Scientist: What is the target?

Colleague: An aspartyl protease from Chloroflexota, possibly just one domain of it.

Scientist: Here is its sequence: MGVTYARGSITGKSGSRPYEFLVDTGATWLSIPPADIGVLELEALGRNAPITTPNGVFYLPLYRADGVLEGVPFSTYLVEAYIPIVGYRLLQDLGFVVDVLEERIALRTEWLGNLP

And the starting antibody Fv, numbered sequentially along each chain: VH: EVQLQESGPSLVKPSQTLSLTCSVTGDTETIIDYSWIRKFPGNKLEYMGYIDSDGDTGYHPSLKSRISITRDTSKNQYYLQLNSVTTEDTATYYCARGLMDYWGQGTSVTVSS VL: DIVLTQSPATLSVTPGDSVSLSCRASQSVDKSLHWYQQKSHESPRLLIKYASTLASGIPSRFSGSGSGTDFTLSINSVETEDFGMYFCQQNYNDHQTFGGGTKLEIK

The predicted pose of the binder on its target:
Amino acid sequence: MGVTYARGSITGKSGSRPYEFLVDTGATWLSIPPADIGVLELEALGRNAPITTPNGVFYLPLYRADGVLEGVPFSTYLVEAYIPIVGYRLLQDLGFVVDVLEERIALRTEWLGNLP
Amino acid sequence: EVQLQESGPSLVKPSQTLSLTCSVTGDTETIIDYSWIRKFPGNKLEYMGYIDSDGDTGYHPSLKSRISITRDTSKNQYYLQLNSVTTEDTATYYCARGLMDYWGQGTSVTVSS
Amino acid sequence: DIVLTQSPATLSVTPGDSVSLSCRASQSVDKSLHWYQQKSHESPRLLIKYASTLASGIPSRFSGSGSGTDFTLSINSVETEDFGMYFCQQNYNDHQTFGGGTKLEIK
């Protein structure tokens, strides 16, 4: 039994990078490392997002991100994080469910279609 | 070119709801915020709140009990409602896009008996 | 709320002068500090974003500097179209605020 990861990519003005995102439904935002935001030249969108931690709330810039998550294209908001994370907002927007037993995400429609 | 235009009543009575519309043309961005700002007599600016591309909102705490920002994506319009207005809500109201790099022309609203 | 204090309140200059406008934040806003110009009967116009980045279409005589709590807008060789109000604004947190403004007027 382990954590769930999801494959995807982020596309900016300077190209695309593949990622293995930690699936974290306790996180709000899609995230990648700050150095990658610079390399991809993602555009900041004009406000910061609150980031709640055990030590309080701080604020990080929101960026526009285009990409693919498990074959599904998206455009969404992104913040920096130490590791790549996919939060609940993008999962909900795209209609994914988290299959903790199989350690993967699946589209809700496909997941429901495979139930016994 | 992105253009924004505010519209609505110029006079509202105390205790009524102020309703304003921001009409947007020429915006091709699918992930962008829209904001409402007001300018009081005496040149004081107040950020009122935003609505994001998913329809999620954030409001200034002093307004949170009275404010509602909504949208109609099919019309590319953004709406401000401010309930229970008083004379202290008299201001010029602006909508703005993104990092407030595009502003509407503003609409003057007077709250008076 | 993060209070932004702008100084001076009014600055009277002759075209061709170089000027600096100050914005001081009551707590750190890192680089999340932006500058706007508003001329009479016009909407605000973004000049500088993130303390020092010139906005699209803004003349290079405008520049910005600072981080944390102390910020400066500089205008090198003021032109007649530069007279009006100048505001700083922070978007560091959810309670975005504006400064009280500096009026740049002709001497």
């Amino acid at each position: 039994m382990g954590v769930t990861y999801a494959r995807g990519s982020i596309t900016g003005k300077s190209g695309s990078r593949p990622y293995e995102f930690l699936v974290d439904t306790g996180a709000t935002w899609l995230s990648i490392p700050p150095a990658d935001i610079g390399v991809l030249e993602l555009e900041a969108l004009g406000r910061n997002a609150p980031i709640t931690t055990p030590n309080g709330v701080f604020y990080l810039p929101l960026y526009r991100a285009d990409g693919v998550l498990e074959g599904v294209p998206f455009s969404t908001y992104l913040v920096e994080a130490y590791i790549p994370i996919v939060g609940y907002r993008l999962l909900q927007d795209l209609g994914f469910v988290v299959d903790v037993l199989e350690e993967r995400i699946a589209l809700r429609t496909e997941w429901l279609g495979n139930l016994p | 070119e992105v253009q924004l235009q505010e519209s609505g009543p110029s006079l509202v009575k105390p205790s009524q709801t102020l309703s304003l519309t921001c009409s947007v043309t020429g915006d091709t961005e699918t992930i962008i915020d829209y904001s409402w700002i007001r300018k009081f007599p005496g040149n004081k600016l107040e950020y009122m709140g935003y609505i994001d591309s998913d329809g999620d909102t954030g409001y200034h705490p002093s307004l949170k009990s009275r404010i509602s920002i909504t949208r109609d994506t099919s019309k590319n319009q953004y709406y401000l409602q401010l309930n229970s207005v008083t004379t202290e809500d008299t201001a010029t109201y602006y909508c703005a896009r993104g990092l407030m790099d595009y502003w509407g022309q503003g609409t003057s609203v007077t709250v008076s008996s | 709320d993060i209070v932004l204090t702008q100084s001076p309140a009014t600055l009277s200059v002759t075209p061709g002068d170089s000027v600096s406008l100050s914005c001081r934040a009551s707590q750190s806003v890192d680089k999340s500090l932006h500058w706007y110009q508003q001329k009479s009967h016009e909407s605000p116009r973004l000049l500088i974003k993130y303390a020092s980045t010139l906005a699209s279409g803004i003349p290079s005589r405008f520049s910005g500097s600072g981080s944390g709590t102390d910020f400066t807008l500089s205008i090198n060789s003021v032109e007649t179209e530069d007279f009006g109000m100048y505001f700083c604004q922070q978007n560091y947190n959810d309670h975005q605020t504006f400064g009280g403004g500096t009026k740049l007027e002709i001497k």

Where is the site?

Colleague: It spans the target's Ala44 to Arg47 loop, strand residues including Asn48, Tyr59, Arg64 and Ser75 to Tyr77, and helical Arg89 and Asp93. All structures and binding effects here are model predictions, so experiments might disagree.

Scientist: What does VL S32A, in CDR-L1, do?

Colleague: It is predicted to leave binding about unchanged. Serine only grazes the target's Asn48 and alanine makes no lasting contact, so little seems lost. The starting design remains the parent.

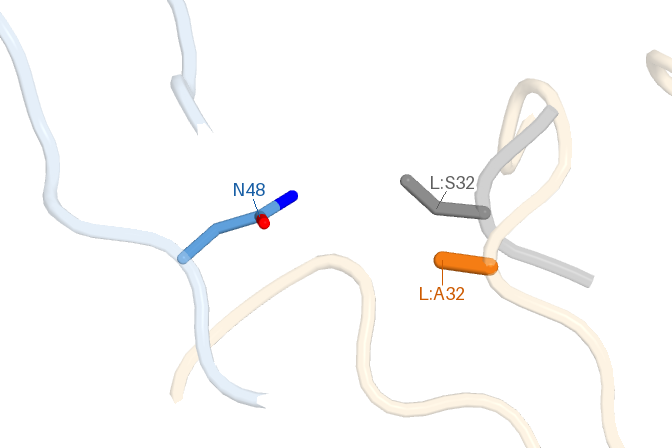
VL S32A near Asn48, with the old side chain gray, the new one orange and target residues blue. Here and below, any dashes link polar atoms that lie close in one sampled model; only those that persist from model to model count as bonds in the text.

Scientist: And VH S53I/VL Y50K, in CDR-H2 and CDR-L2?

Colleague: That pair is predicted to diminish binding sharply. In the parent, VH Ser53 hydrogen-bonds to the target's Tyr77, and VL Tyr50 rests against its Ala44. The variant has no reliable docked arrangement, and either substitution could be responsible.

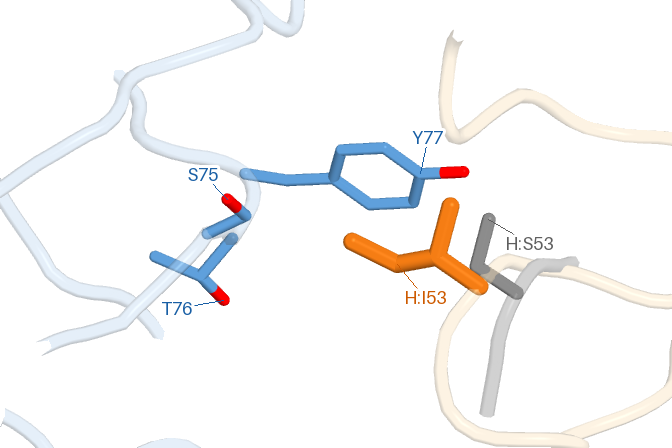
VH S53I beside the target's Ser75, Thr76 and Tyr77.

Scientist: What about VH D54Y, in CDR-H2?

Colleague: It is predicted to boost binding, and it becomes the parent. Aspartate forms a salt bridge with the target's Arg89 but sits near the like-charged Asp93. Tyrosine lies against both of those and Tyr77, and hydrogen-bonds to Thr76. Broader packing and relief from repulsion probably outweigh the lost bridge.

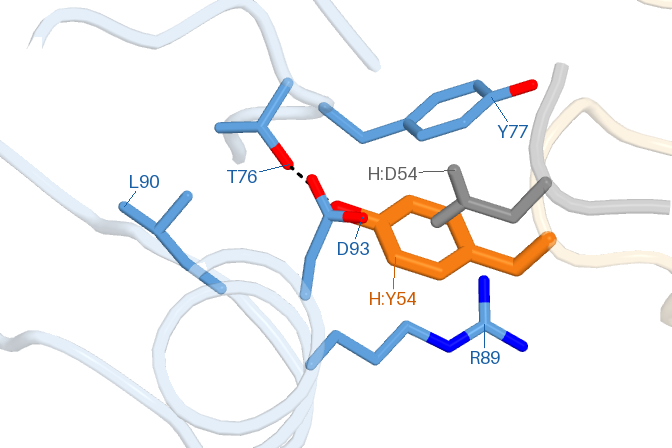
VH D54Y with the target's Thr76, Tyr77, Arg89 and Asp93.

Scientist: How does VL Y92Q fare in CDR-L3?

Colleague: Predicted binding holds steady, and the parent stays. Both residues hydrogen-bond to the target's Asn48 through their backbone, which may explain the tolerance.

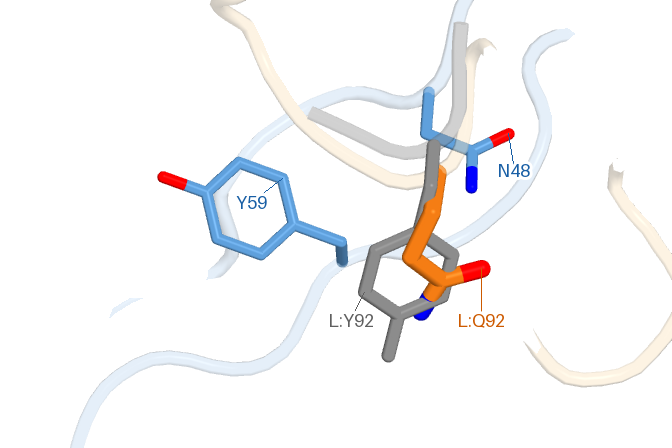
VL Y92Q near the target's Asn48 and Tyr59.

Scientist: And VL S32D?

Colleague: This substitution is predicted to boost binding and is carried forward. Aspartate turns serine's glancing contact with the target's Asn48 into a hydrogen bond. Its carboxylate is a good acceptor for an amide, plausibly supplying what serine and alanine do not.

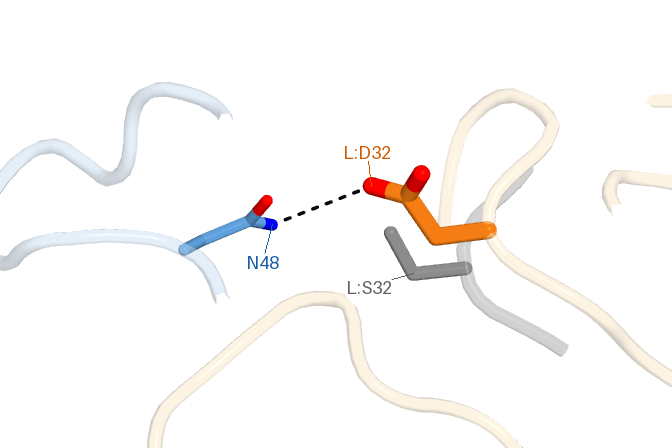
VL S32D beside the target's Asn48.

Scientist: What happens with VH D52P/VL N91Y, in CDR-H2 and CDR-L3?

Colleague: Together they are predicted to diminish binding greatly. The parent's VH Asp52 bridges the target's Arg47 and Arg89, while VL Asn91 hydrogen-bonds to the backbone of its Gly46. No dependable complex emerges. Proline removes the charge and tyrosine adds bulk, but their effects cannot be separated.

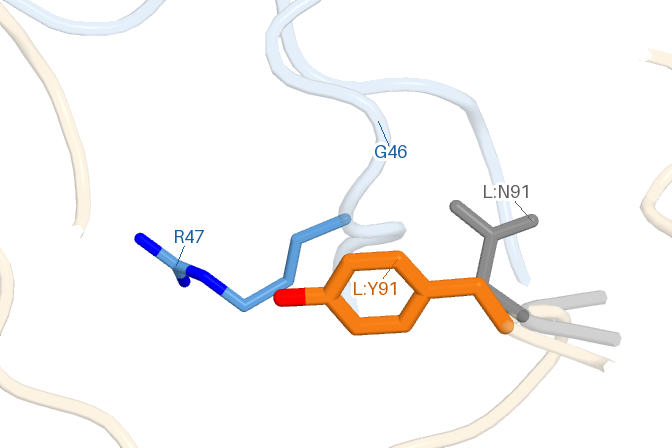
VL N91Y near the target's Gly46 and Arg47.

Scientist: And VH Y54P?

Colleague: It is predicted to diminish binding severely. Of tyrosine's contacts, proline keeps only the packing on the target's Tyr77. VH Ser53 also loses a hydrogen bond and packing with Tyr77, and VH Tyr50 its hydrogen bond to Arg47, although VL Tyr92 gains contact with Tyr59. Besides removing the aromatic ring, proline may distort the loop.

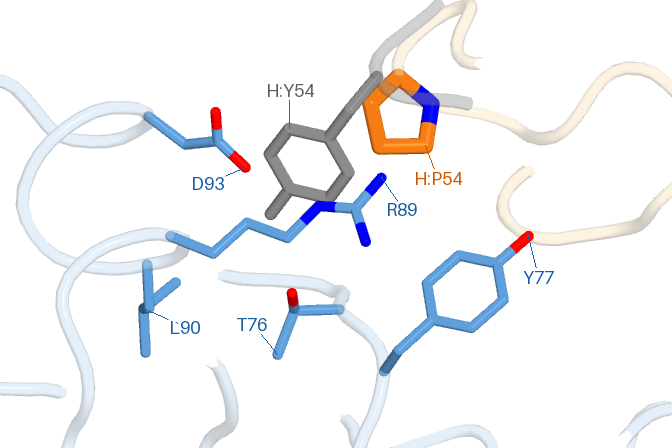
VH Y54P with the target's Thr76, Tyr77, Arg89 and Asp93.

Scientist: What about VH I31L/D52H, in CDR-H1 and CDR-H2?

Colleague: Here too the substitutions are predicted to diminish binding sharply. VH Ile31 normally nestles against the target's Arg64 and Ser75 to Tyr77, and the variant cannot be placed with confidence. Leucine branches differently, and histidine lacks the negative charge that pairs VH Asp52 with two arginines. Either could matter.

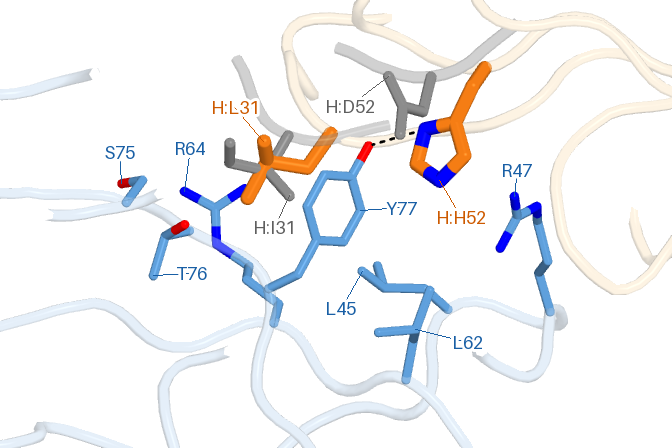
VH I31L/D52H near the target's Arg47, Arg64 and Ser75 to Tyr77.

Scientist: How about VH D52W/D56E, both in CDR-H2?

Colleague: This round is predicted to diminish binding heavily. Both original aspartates form salt bridges with the target's Arg89, and VH Asp52 also reaches Arg47. Glutamate retains the charge whereas tryptophan is large and neutral, making the latter my suspect, but there is no trustworthy structure to inspect.

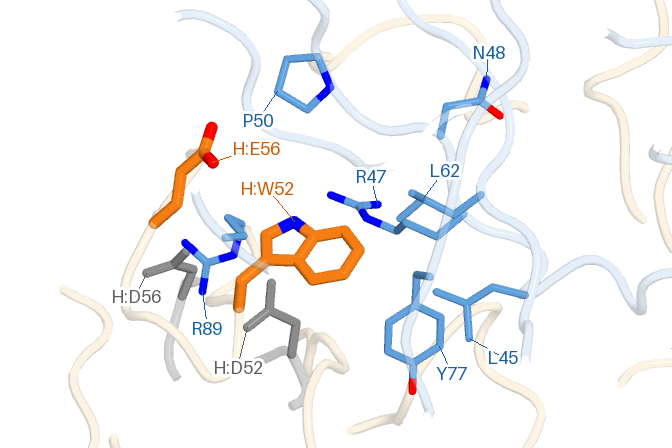
VH D52W/D56E near the target's Arg47, Tyr77 and Arg89.

Scientist: And VH T30D/Y54T, in CDR-H1 and CDR-H2?

Colleague: The combination is predicted to diminish binding by a wide margin. VH position 30 goes from brushing the target's Ser75 to a salt bridge with Arg64. Threonine at VH 54 hydrogen-bonds to Arg89 and touches Asp93, but lacks tyrosine's contacts with Thr76 and Tyr77. The missing ring may cost more than the bridge returns, though neither change is isolated.

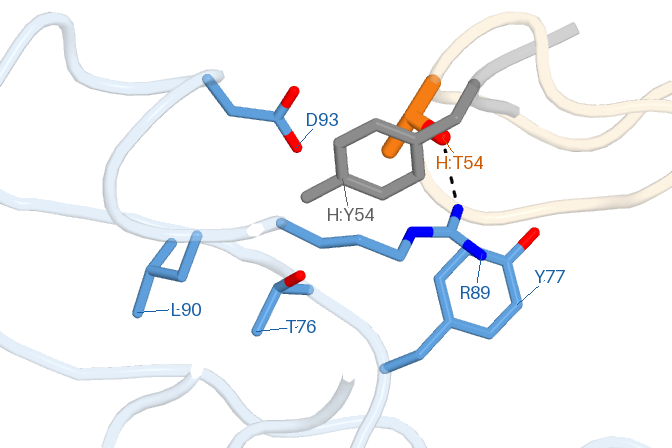
VH Y54T with the target's Thr76, Tyr77, Arg89 and Asp93.

Scientist: What does VH L99Q do in CDR-H3?

Colleague: Binding is predicted to stay much the same, so the parent stands. Leucine packs against the target's Gly46. Glutamine keeps that, touches Leu45 and hydrogen-bonds to the Ala44 backbone, while the backbone of VH Ile31 gains a hydrogen bond to Arg64. The contacts do not explain the lack of gain.

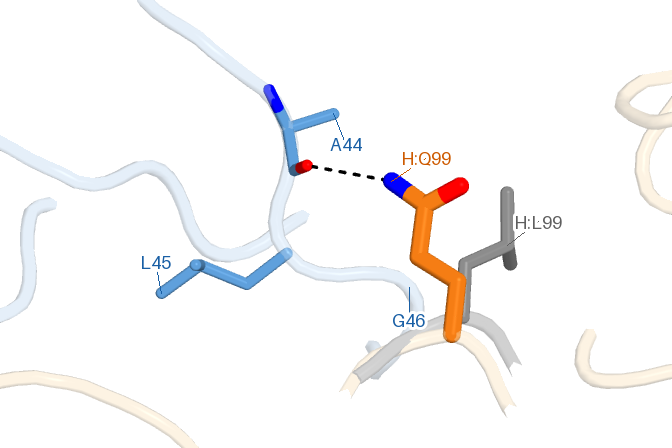
VH L99Q beside the target's Ala44, Leu45 and Gly46.

Scientist: And VH E29R/Y54D, in CDR-H1 and CDR-H2?

Colleague: They are predicted to diminish binding. Reversing the charge at VH 29 trades a salt bridge with the target's Arg64 for one with Glu43. Aspartate at VH 54 regains its bridge to Arg89, along with its unfavorable neighbor Asp93. That undoes an earlier gain, so the charge reversal's own effect is unclear.

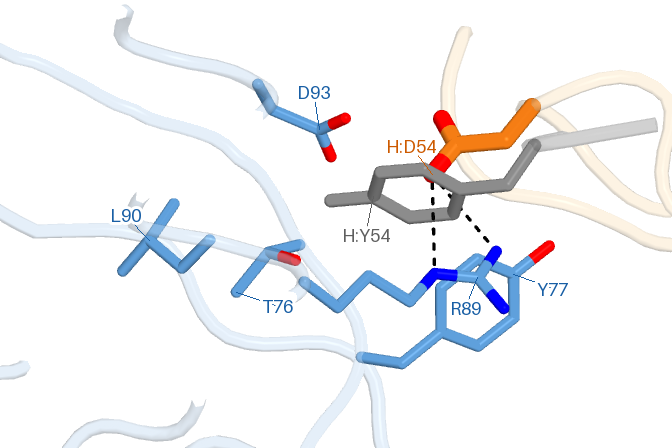
VH Y54D with the target's Thr76, Tyr77, Arg89 and Asp93.

Scientist: What about VH I32V/D52W, in those same loops?

Colleague: The pair is predicted to diminish binding drastically. VH Ile32 only skims the target's Leu45 and Tyr77, whereas VH Asp52 holds Arg47 and Arg89. Once more, no convincing complex forms. Every variant lacking this aspartate shares that result, suggesting its charge matters, though each carries another substitution.

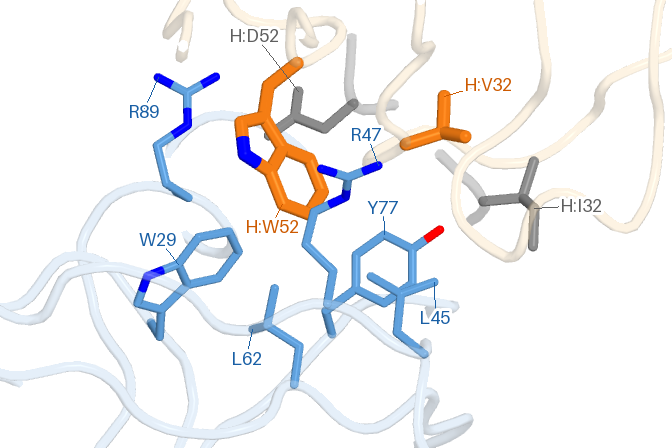
VH I32V/D52W near the target's Leu45, Arg47, Tyr77 and Arg89.

Scientist: And VH D101E, in CDR-H3?

Colleague: No real shift in binding is predicted, and the parent is kept. Neither residue makes a persistent target contact, so the extra methylene presumably matters little.

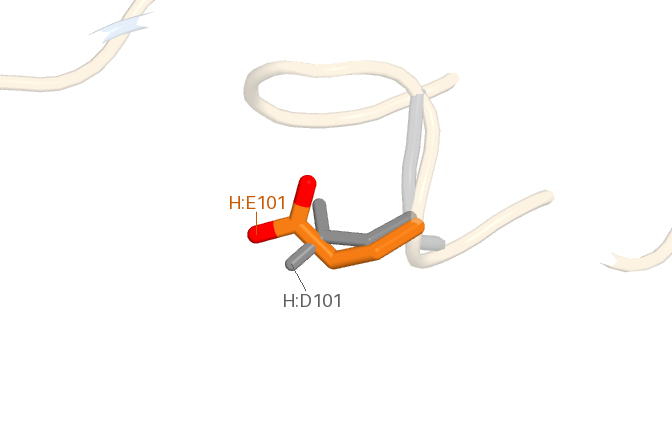
VH D101E, with no target residue close enough to draw.

Scientist: How does VH L99Q/VL N91R fare?

Colleague: It is predicted to boost binding and becomes the parent. VH Gln99 again hydrogen-bonds to the target's Ala44 backbone. VL Arg91 preserves asparagine's hydrogen bond to the Gly46 backbone and adds packing there, while VL Tyr92 gains contact with Tyr59. Since VH L99Q alone makes little difference, the longer arginine probably drives the gain, perhaps with the glutamine's help.

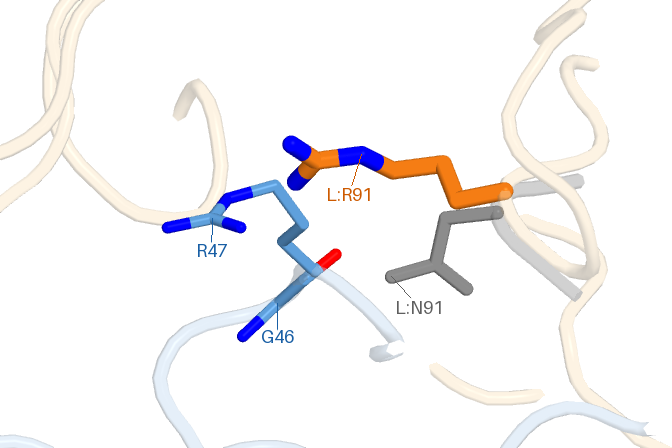
VL N91R beside the target's Gly46 and Arg47.

Scientist: Which design is best overall?

Colleague: That one, carrying VH D54Y/L99Q and VL S32D/N91R. It is predicted to bind far better than the start, with moderate confidence in the modelled interface. Its sequence is: VH: EVQLQESGPSLVKPSQTLSLTCSVTGDTETIIDYSWIRKFPGNKLEYMGYIDSYGDTGYHPSLKSRISITRDTSKNQYYLQLNSVTTEDTATYYCARGQMDYWGQGTSVTVSS VL: DIVLTQSPATLSVTPGDSVSLSCRASQSVDKDLHWYQQKSHESPRLLIKYASTLASGIPSRFSGSGSGTDFTLSINSVETEDFGMYFCQQRYNDHQTFGGGTKLEIK

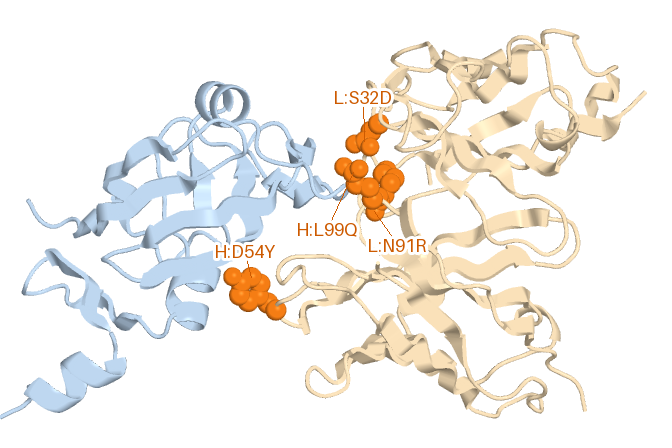
The final complex, with the target pale blue, the binder pale orange and side chains that differ from the start as orange spheres.

Scientist: So what does this target want from a binder?

Colleague: The predictions favor acidic side chains facing its arginines: VH Asp33 and Asp52 at Arg47, VH Asp52 and Asp56 at Arg89, and VH Glu29 at Arg64. Around the target's Tyr77, they favor tyrosine at VH 54, with VH Ile31 packing and VH Ser53 hydrogen-bonding alongside. The target's Asn48 suits an acceptor, VL Asp32, and its exposed loop backbone suits long donors, VL Arg91 paired with VH Gln99.

The predictions argue against proline or an acid at VH 54, beside the target's Asp93. Less firmly, since those rounds combine substitutions, they discourage threonine there, replacing VH Asp52, and the VH S53I/VL Y50K pair. VL 92 and VH 101 tolerate the replacements tried.